Substitutions in an antibody Fv against AF_0552

The starting design was an antibody Fv modelled against a largely loop-built surface of AF_0552, a putative sulfur carrier protein from Archaeoglobus. All structures and outcomes here were predicted rather than measured, and real binding may differ.

Target sequence: MAIKVRLPASINQGDLEIDAEKLTVNQLIALLSQITGKDLEKILKRDGELSPFISIFVNGRNVRYAEGLETEVRSGDEVSIVPTVAGG

Starting design: VH: EVQLVQSGAEVKKPGESLKISCKGSGYNFTVSLIGWVRQMPGKGLEWMGYIVVLSSRTRYSEKFKVQVTISADKSISTAYLQWSSLKASDTAMYYCARADVGDANGGQYDVWGQGTLVTVSS VL: DIVMTQTPLSLSVTPGQPASISCRSSQSLVSELGITALHWYLQKPGQSPQLLIYEVSNRFSGVPDRFSGSGSGTDFTLKISRVEAEDVGVYYCMQQSETPETFGQGTKVEIK

Backbone model:
């Protein structure tokens, strides 16, 4: 099974599947930067922390209710990266 | 009800240390960013810095970086603003404000403490 | 640092008349994901600041619909369609696009 990742269309058209057993959210961001060709450290973070205007969900749970960027993501998990309200 | 309750007014002399507090209630304190804002008498609002409670990482305005320390204690849902050596120019009202970073509509400072007046005079 | 410039700095309004406050940033506040972290606060006399408008045009919960926000890029406007006595105070725009987060100088709104 793979890690399924939903990204904003401005970062990537369509969902991605990542063939990995286990990653932290932070490691996933680094990998997604390589895959998309976009600097997601700059886009998603502010001064090394997840931007207050970005939410990341693992299986529907906001990682801020878990371990933040150190939250573990495993094969079969679904990850969504979502900007806050900018028009709804 | 989401609230931030700050410690009471302080009257201090130059050179003294001070630690003021901001206690959050009615929400998950760990899933927040606590900012500190200074308002000098008759002046506007100045952002001093914030703490990301989950990671304990801080960011400061350069103006305040050497002058104050921002910290938090998750176990008692409290953020702190601290001086090692007060100056008369530190006389001001100090507000804490929270940003709910667990809400899809969050990120902005939507709840503010009542303010802590700090008076530093000889 | 992003400088936020408000005009006017002081505004005296007859009750029931409209008011408009301008806020201009020294650089674009639009993120690569289209987020514009520009907010408006009101500080009533003797009170803490309170959020009115977030992300340009979204009214915060409990804020009357006579308050509206608009703008884009570097130019933003807060409008009060009919000023009431309870609207007196100092209005601030604020950006959270980058650190240091910064406020405008404030616009004091008074009743004539």

Numbering runs sequentially along each chain and follows no antibody scheme. Heavy-chain CDR-H2 faced a charged target loop, with heavy-chain R57 and R59 forming salt bridges to target E49 and D47, respectively. Heavy-chain L33 and V101 lay against target P52, and heavy-chain V31 against target R64 and Y65. Light-chain E32, L33, I35 and A37 covered a nonpolar patch made of target P8, I11, I43, F53 and P83, while light-chain E101 paired with target R46. This Fv served as the first working design, the best so far, on which each variant was built and against which it was compared.

1. Light-chain A37M lengthened a small CDR-L1 side chain that rested against target F53. The calculation strongly disfavored it, and the working design stayed as it was. No reliable pose emerged, so the new contacts could not be read. Alanine may have filled a space beside the aromatic ring that was too shallow for methionine.

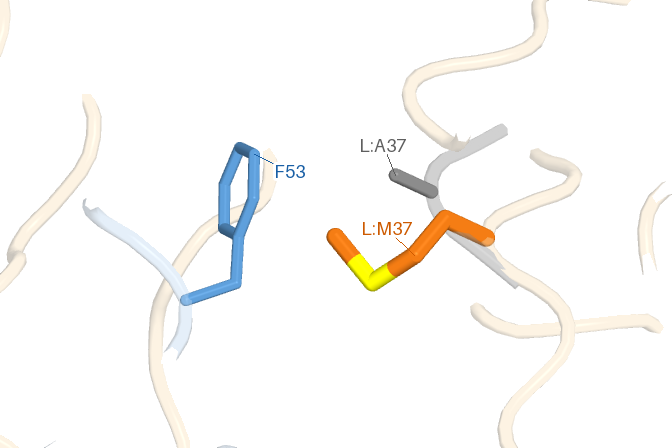
Light-chain A37M beside target F53, with the old side chain in gray, the new one in orange and the target in blue. Here and below, any dashes link polar atoms that lie close in one sampled model; only those that persist from model to model count as bonds in the text.

2. Heavy-chain V101M changed a CDR-H3 valine that touched target P52 and R64 and hydrogen-bonded to that arginine through its backbone. The variant was disfavored and set aside. The complex could not be placed with confidence, leaving the cause uncertain. Methionine is also nonpolar, but its flexible, unbranched chain may have been the wrong shape for the site.

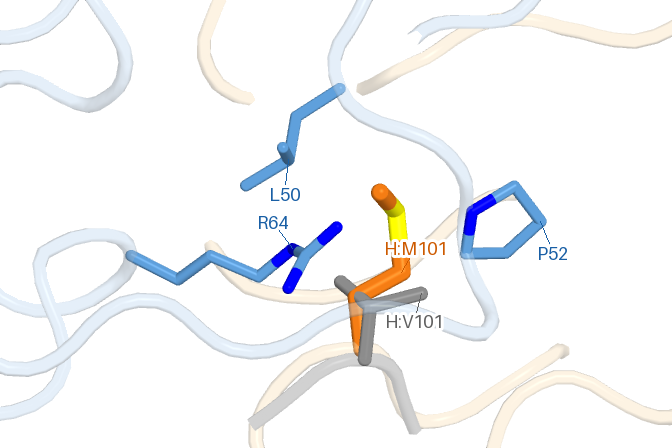
Heavy-chain V101M with target L50, P52 and R64.

3. Heavy-chain V52W put a large aromatic ring in CDR-H2, where valine had contacted target E49. Strongly favored by the calculation, this variant became the working design. The tryptophan kept that contact and also reached target P52. Elsewhere, the heavy-chain G102 backbone gained a hydrogen bond to target N62, and heavy-chain Y50 lost its bond to target R46. Aromatic faces sit well against proline rings, and the indole probably covered surface beyond the reach of valine.

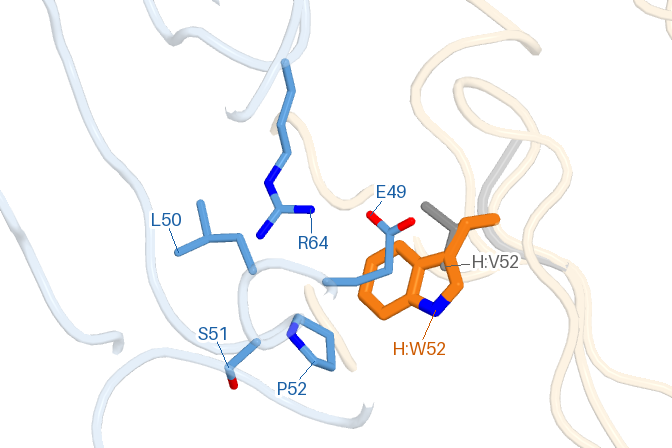
Heavy-chain V52W with target E49, L50, S51, P52 and R64.

4. Heavy-chain R59N replaced the CDR-H2 arginine that lay against target D47 and formed a salt bridge with it. The calculation was essentially indifferent, so arginine was retained. Asparagine still touched the aspartate and offered it a hydrogen bond, which suggested that a neutral donor could serve about as well as a positive charge here.

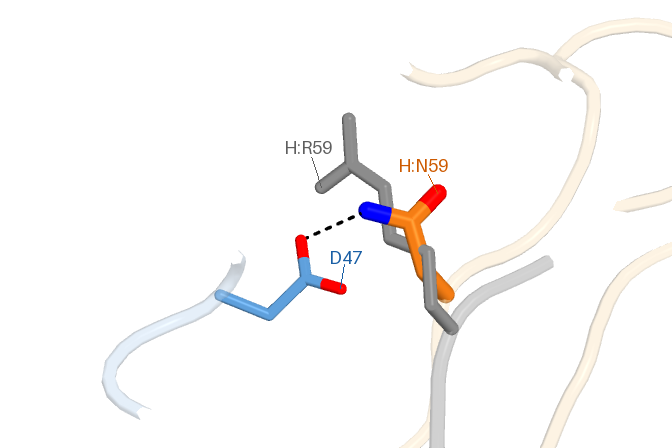
Heavy-chain R59N next to target D47.

5. Light-chain L33D introduced an acid in CDR-L1, where leucine had nestled among target P8, I11 and I43. It was heavily disfavored and was not kept. The prediction gave no dependable arrangement of the complex. A likely explanation was that aspartate both removed hydrophobic contact and brought a charge to a patch with little to compensate for the loss of surrounding water.

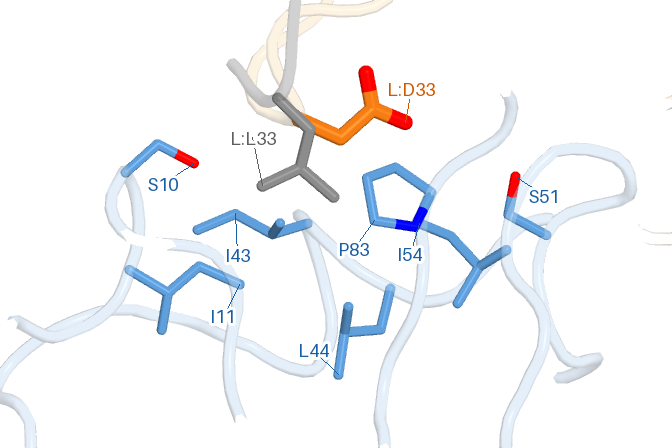
Light-chain L33D among target S10, I11, I43, L44, S51, I54 and P83.

6. Heavy-chain V101A trimmed the valine lying against target P52 and R64 to a methyl group. The calculation disfavored the substitution, and valine stayed. Alanine preserved the backbone hydrogen bond and the contact with target R64 but no longer reached target P52. The lost nonpolar contact with the proline probably accounted for the difference.

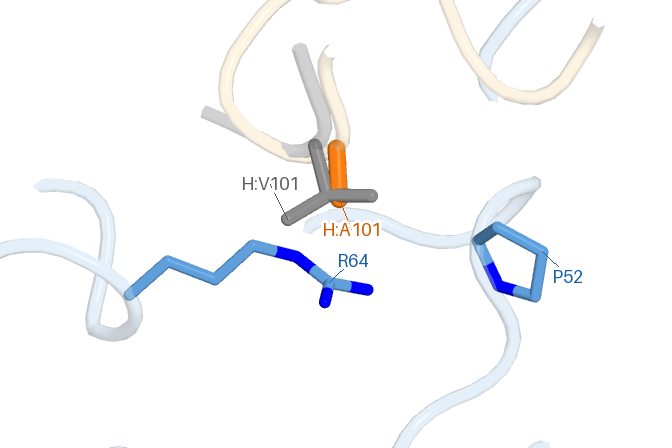
Heavy-chain V101A with target P52 and R64.

7. Heavy-chain Q108P placed proline at a CDR-H3 position that only grazed target F53. This variant was disfavored and dropped. Proline made similarly faint contact, but heavy-chain L33 came away from target P52, and the bond from heavy-chain G102 to target N62 disappeared. Because proline restricts the backbone, it may have shifted the loop and disturbed contacts some distance away.

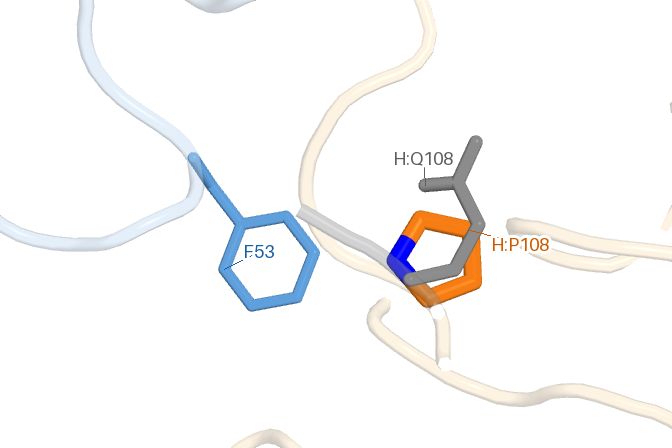
Heavy-chain Q108P near target F53.

8. Light-chain E32K reversed the charge of a CDR-L1 residue that leaned on target I43. The calculation disfavored it by a wide margin, leaving the working design unchanged. No trustworthy pose was obtained. Target K42 lay nearby, so repulsion between lysines was a plausible cause, although the original glutamate had shown no salt bridge to it.

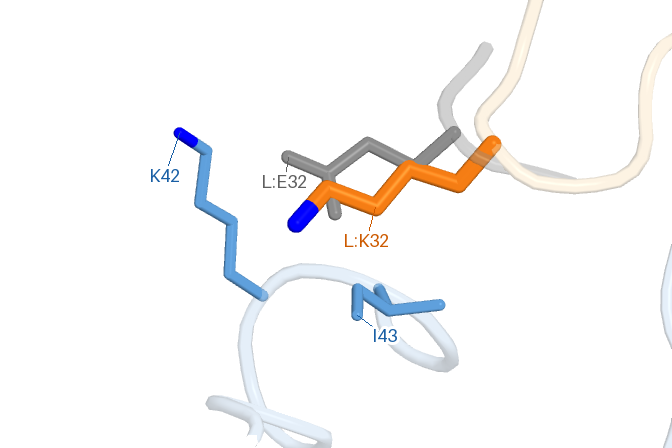
Light-chain E32K, overlaid on the working design's pose, with target K42 and I43.

9. Heavy-chain L33V shortened the CDR-H1 side chain that met target P52. The result was disfavored, and leucine was kept. Valine made no consistent contact with the target. Since both residues are branched and nonpolar, the likely shortfall was in reach, with valine ending before the proline ring.

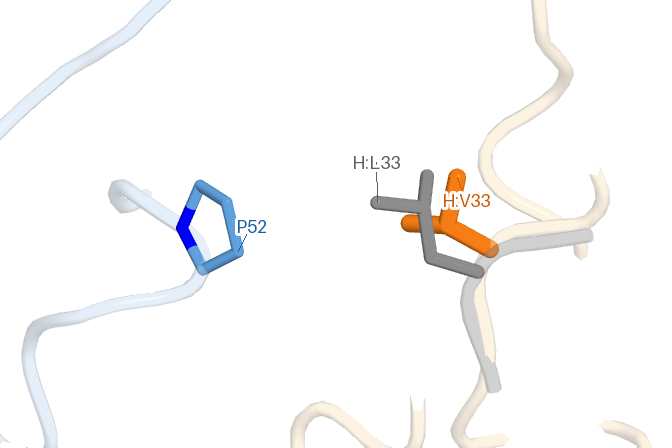
Heavy-chain L33V and target P52.

10. Light-chain S97F added an aromatic ring in CDR-L3, where serine had only brushed target R46. The calculation disfavored this variant, and it was not carried forward. The new residue hydrogen-bonded to the arginine through its backbone, but its ring found no target surface to lie against. These contacts did not explain the outcome.

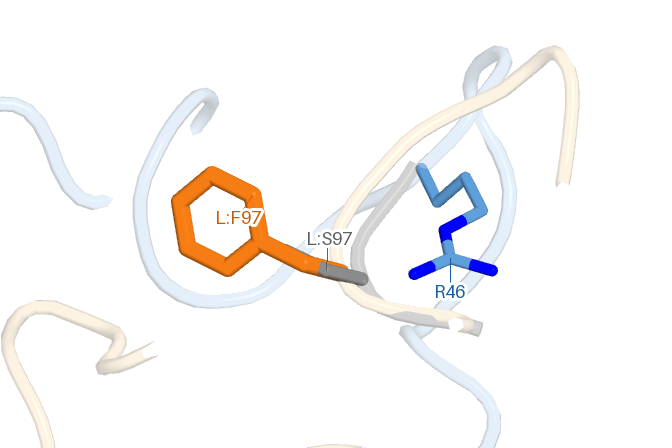
Light-chain S97F beside target R46.

11. Heavy-chain G102D gave an acidic side chain to the CDR-H3 glycine whose backbone bonded to target N62. It was strongly disfavored, so glycine remained. The hydrogen bond was gone, and aspartate merely skimmed target S55, N62, Y65 and T84. Heavy-chain D103 picked up contact with target F57, while heavy-chain L33 lost target P52. The loop probably relied on the small size or backbone freedom of glycine to approach closely.

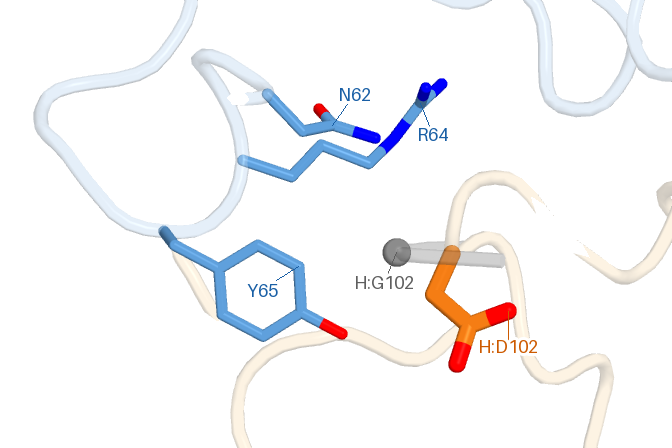
Heavy-chain G102D with target N62, R64 and Y65.

12. Light-chain Q96T exchanged a CDR-L3 glutamine that lay along target F53 and bonded to target R46 through its backbone. The substitution was disfavored by the calculation and left out. Threonine held the backbone bond but gave up the phenylalanine contact, and light-chain L33 lost target P8. Heavy-chain W52 gained contact with target R46 and a hydrogen bond to target D47, apparently too little to offset the thinner coverage of the nonpolar patch.

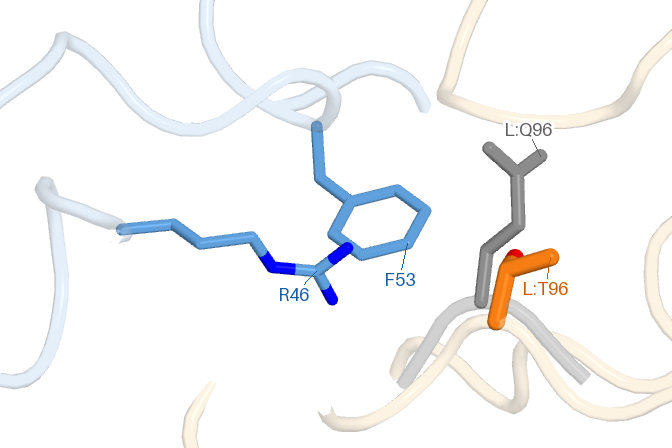
Light-chain Q96T with target R46 and F53.

13. Heavy-chain V101D put a carboxylate in place of the valine touching target P52 and R64. The calculation strongly disfavored it, and the working design stood. Aspartate kept the existing interactions with target R64 and added a salt bridge, yet neither it nor heavy-chain L33 contacted target P52. The bond from heavy-chain G102 to target N62 also went. Nonpolar contact around the proline seemed to be worth more than pairing with the neighboring charge.

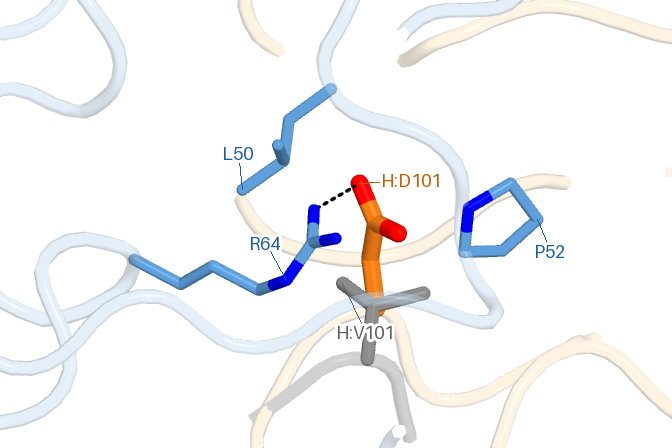
Heavy-chain V101D with target L50, P52 and R64.

14. Heavy-chain V101P brought a ring into the same position, where valine had combined contact with target P52 and R64 with a backbone bond to the latter. The variant was disfavored and discarded. Proline touched both residues, but the hydrogen bond was absent. Heavy-chain V31 also lost target R64, and heavy-chain L33 lost target P52. With no amide hydrogen and little rotational freedom, proline probably could not reproduce the original backbone arrangement.

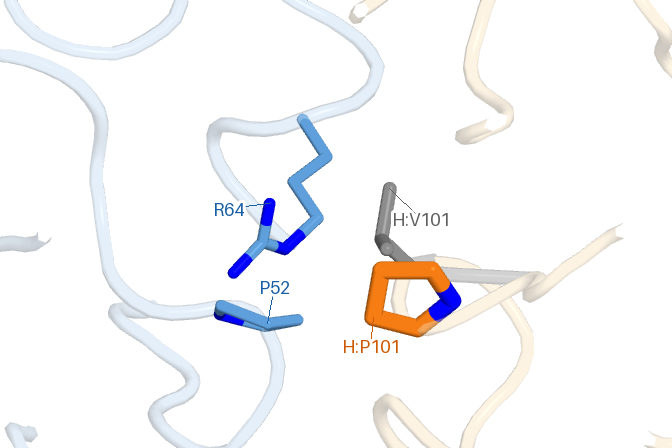
Heavy-chain V101P beside target P52 and R64.

15. Heavy-chain A104Y enlarged a CDR-H3 residue in marginal contact with target S55 and T84. The calculation disfavored the change, and alanine was retained. Tyrosine reached target F57 and V82, and light-chain E55 gained contact with target F53. However, heavy-chain L33 separated from target P52, and heavy-chain G102 no longer bonded to target N62. Making room for the ring may have displaced the heavy chain from more useful contacts.

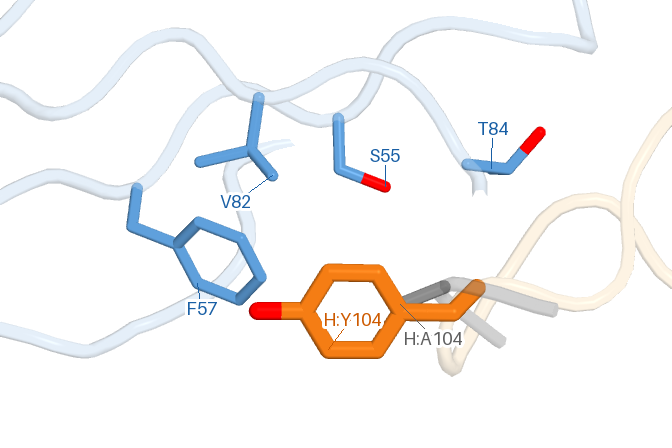
Heavy-chain A104Y among target S55, F57, V82 and T84.

16. Heavy-chain L54R replaced a CDR-H2 leucine that, in the working design, only lightly touched target R64, A66 and G68. The calculation favored it, and it joined heavy-chain V52W in the working design. The new arginine hydrogen-bonded to the backbone of target R64. A long polar side chain probably suited this position better than a loosely seated leucine, since it could reach a backbone carbonyl even on a residue of like charge.

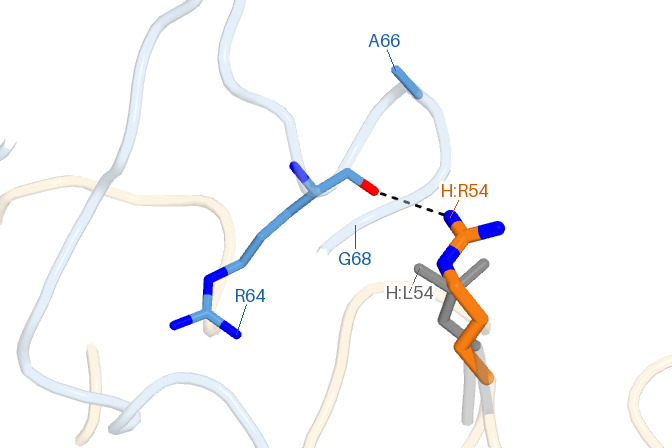
Heavy-chain L54R with target R64, A66 and G68.

17. Heavy-chain V101L added a carbon to the branched side chain that met target P52 and R64. This variant was favored and became the working design. Leucine contacted the same residues and kept the backbone hydrogen bond to target R64, so its partners alone did not explain the gain. It may have filled the space more snugly than valine, with a shape that methionine lacked, although methionine had been tried on an earlier design.

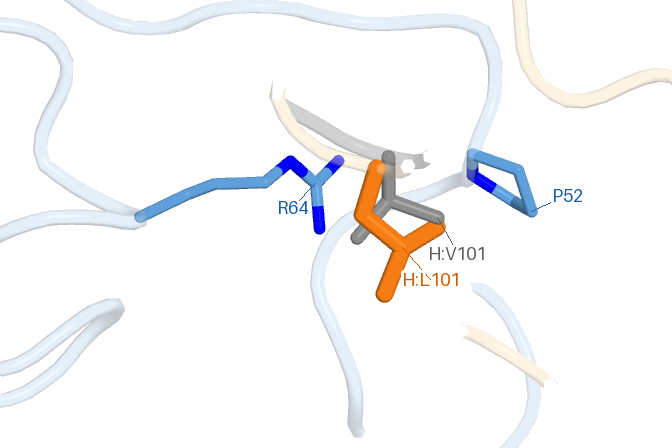
Heavy-chain V101L with target P52 and R64.

The best design overall carried heavy-chain V52W/L54R/V101L and an unchanged light chain. The calculation strongly favored it over the start, and its interface was predicted with confidence.

Final design: VH: EVQLVQSGAEVKKPGESLKISCKGSGYNFTVSLIGWVRQMPGKGLEWMGYIWVRSSRTRYSEKFKVQVTISADKSISTAYLQWSSLKASDTAMYYCARADLGDANGGQYDVWGQGTLVTVSS VL: DIVMTQTPLSLSVTPGQPASISCRSSQSLVSELGITALHWYLQKPGQSPQLLIYEVSNRFSGVPDRFSGSGSGTDFTLKISRVEAEDVGVYYCMQQSETPETFGQGTKVEIK

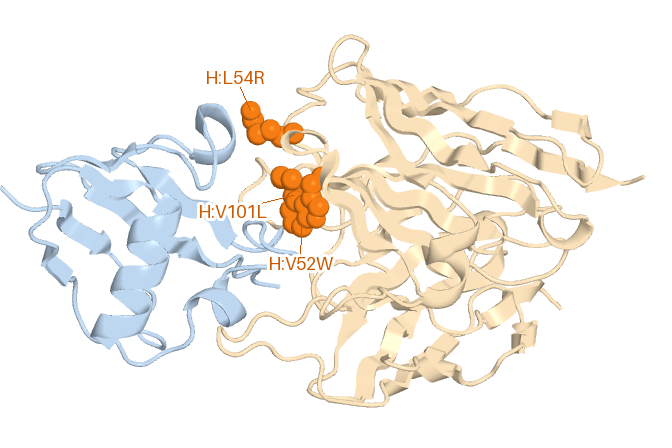
The whole final complex, with the target in pale blue, the binder in pale orange and the side chains that differ from the start as orange spheres.

The predictions favored a binder that enclosed target P52 with nonpolar side chains of sufficient reach: tryptophan at heavy-chain 52, the source of the largest single gain, and leucine at heavy-chain 33 and 101. In the final model the heavy-chain G107 backbone also bonded to the backbone of that proline. Position 101 of the heavy chain did best with a branched aliphatic residue that preserved the backbone bond to target R64. On the patch around target I43 and F53, the preferred residues were light-chain L33, a small A37 and a Q96 long enough to reach the ring, with light-chain E32 alongside. Light-chain I35 also lay on this patch but was never varied.

Around this core, the predictions favored polar partners. Heavy-chain R54 bonded to the backbone of target R64, heavy-chain S55 and R57 engaged target E49, and light-chain E101 paired with target R46. Target D47 drew hydrogen bonds from heavy-chain Y50 and W52 and accepted either arginine or asparagine at heavy-chain 59.

The calculation argued against aspartate at light-chain 33 or heavy-chain 101 and 102, lysine at light-chain 32, and proline at heavy-chain 101 or 108. It also disfavored the bulkier residues tried at light-chain 37 and 97 and heavy-chain 104. New contacts, even a salt bridge, brought no predicted benefit in variants that lost contact with target P52.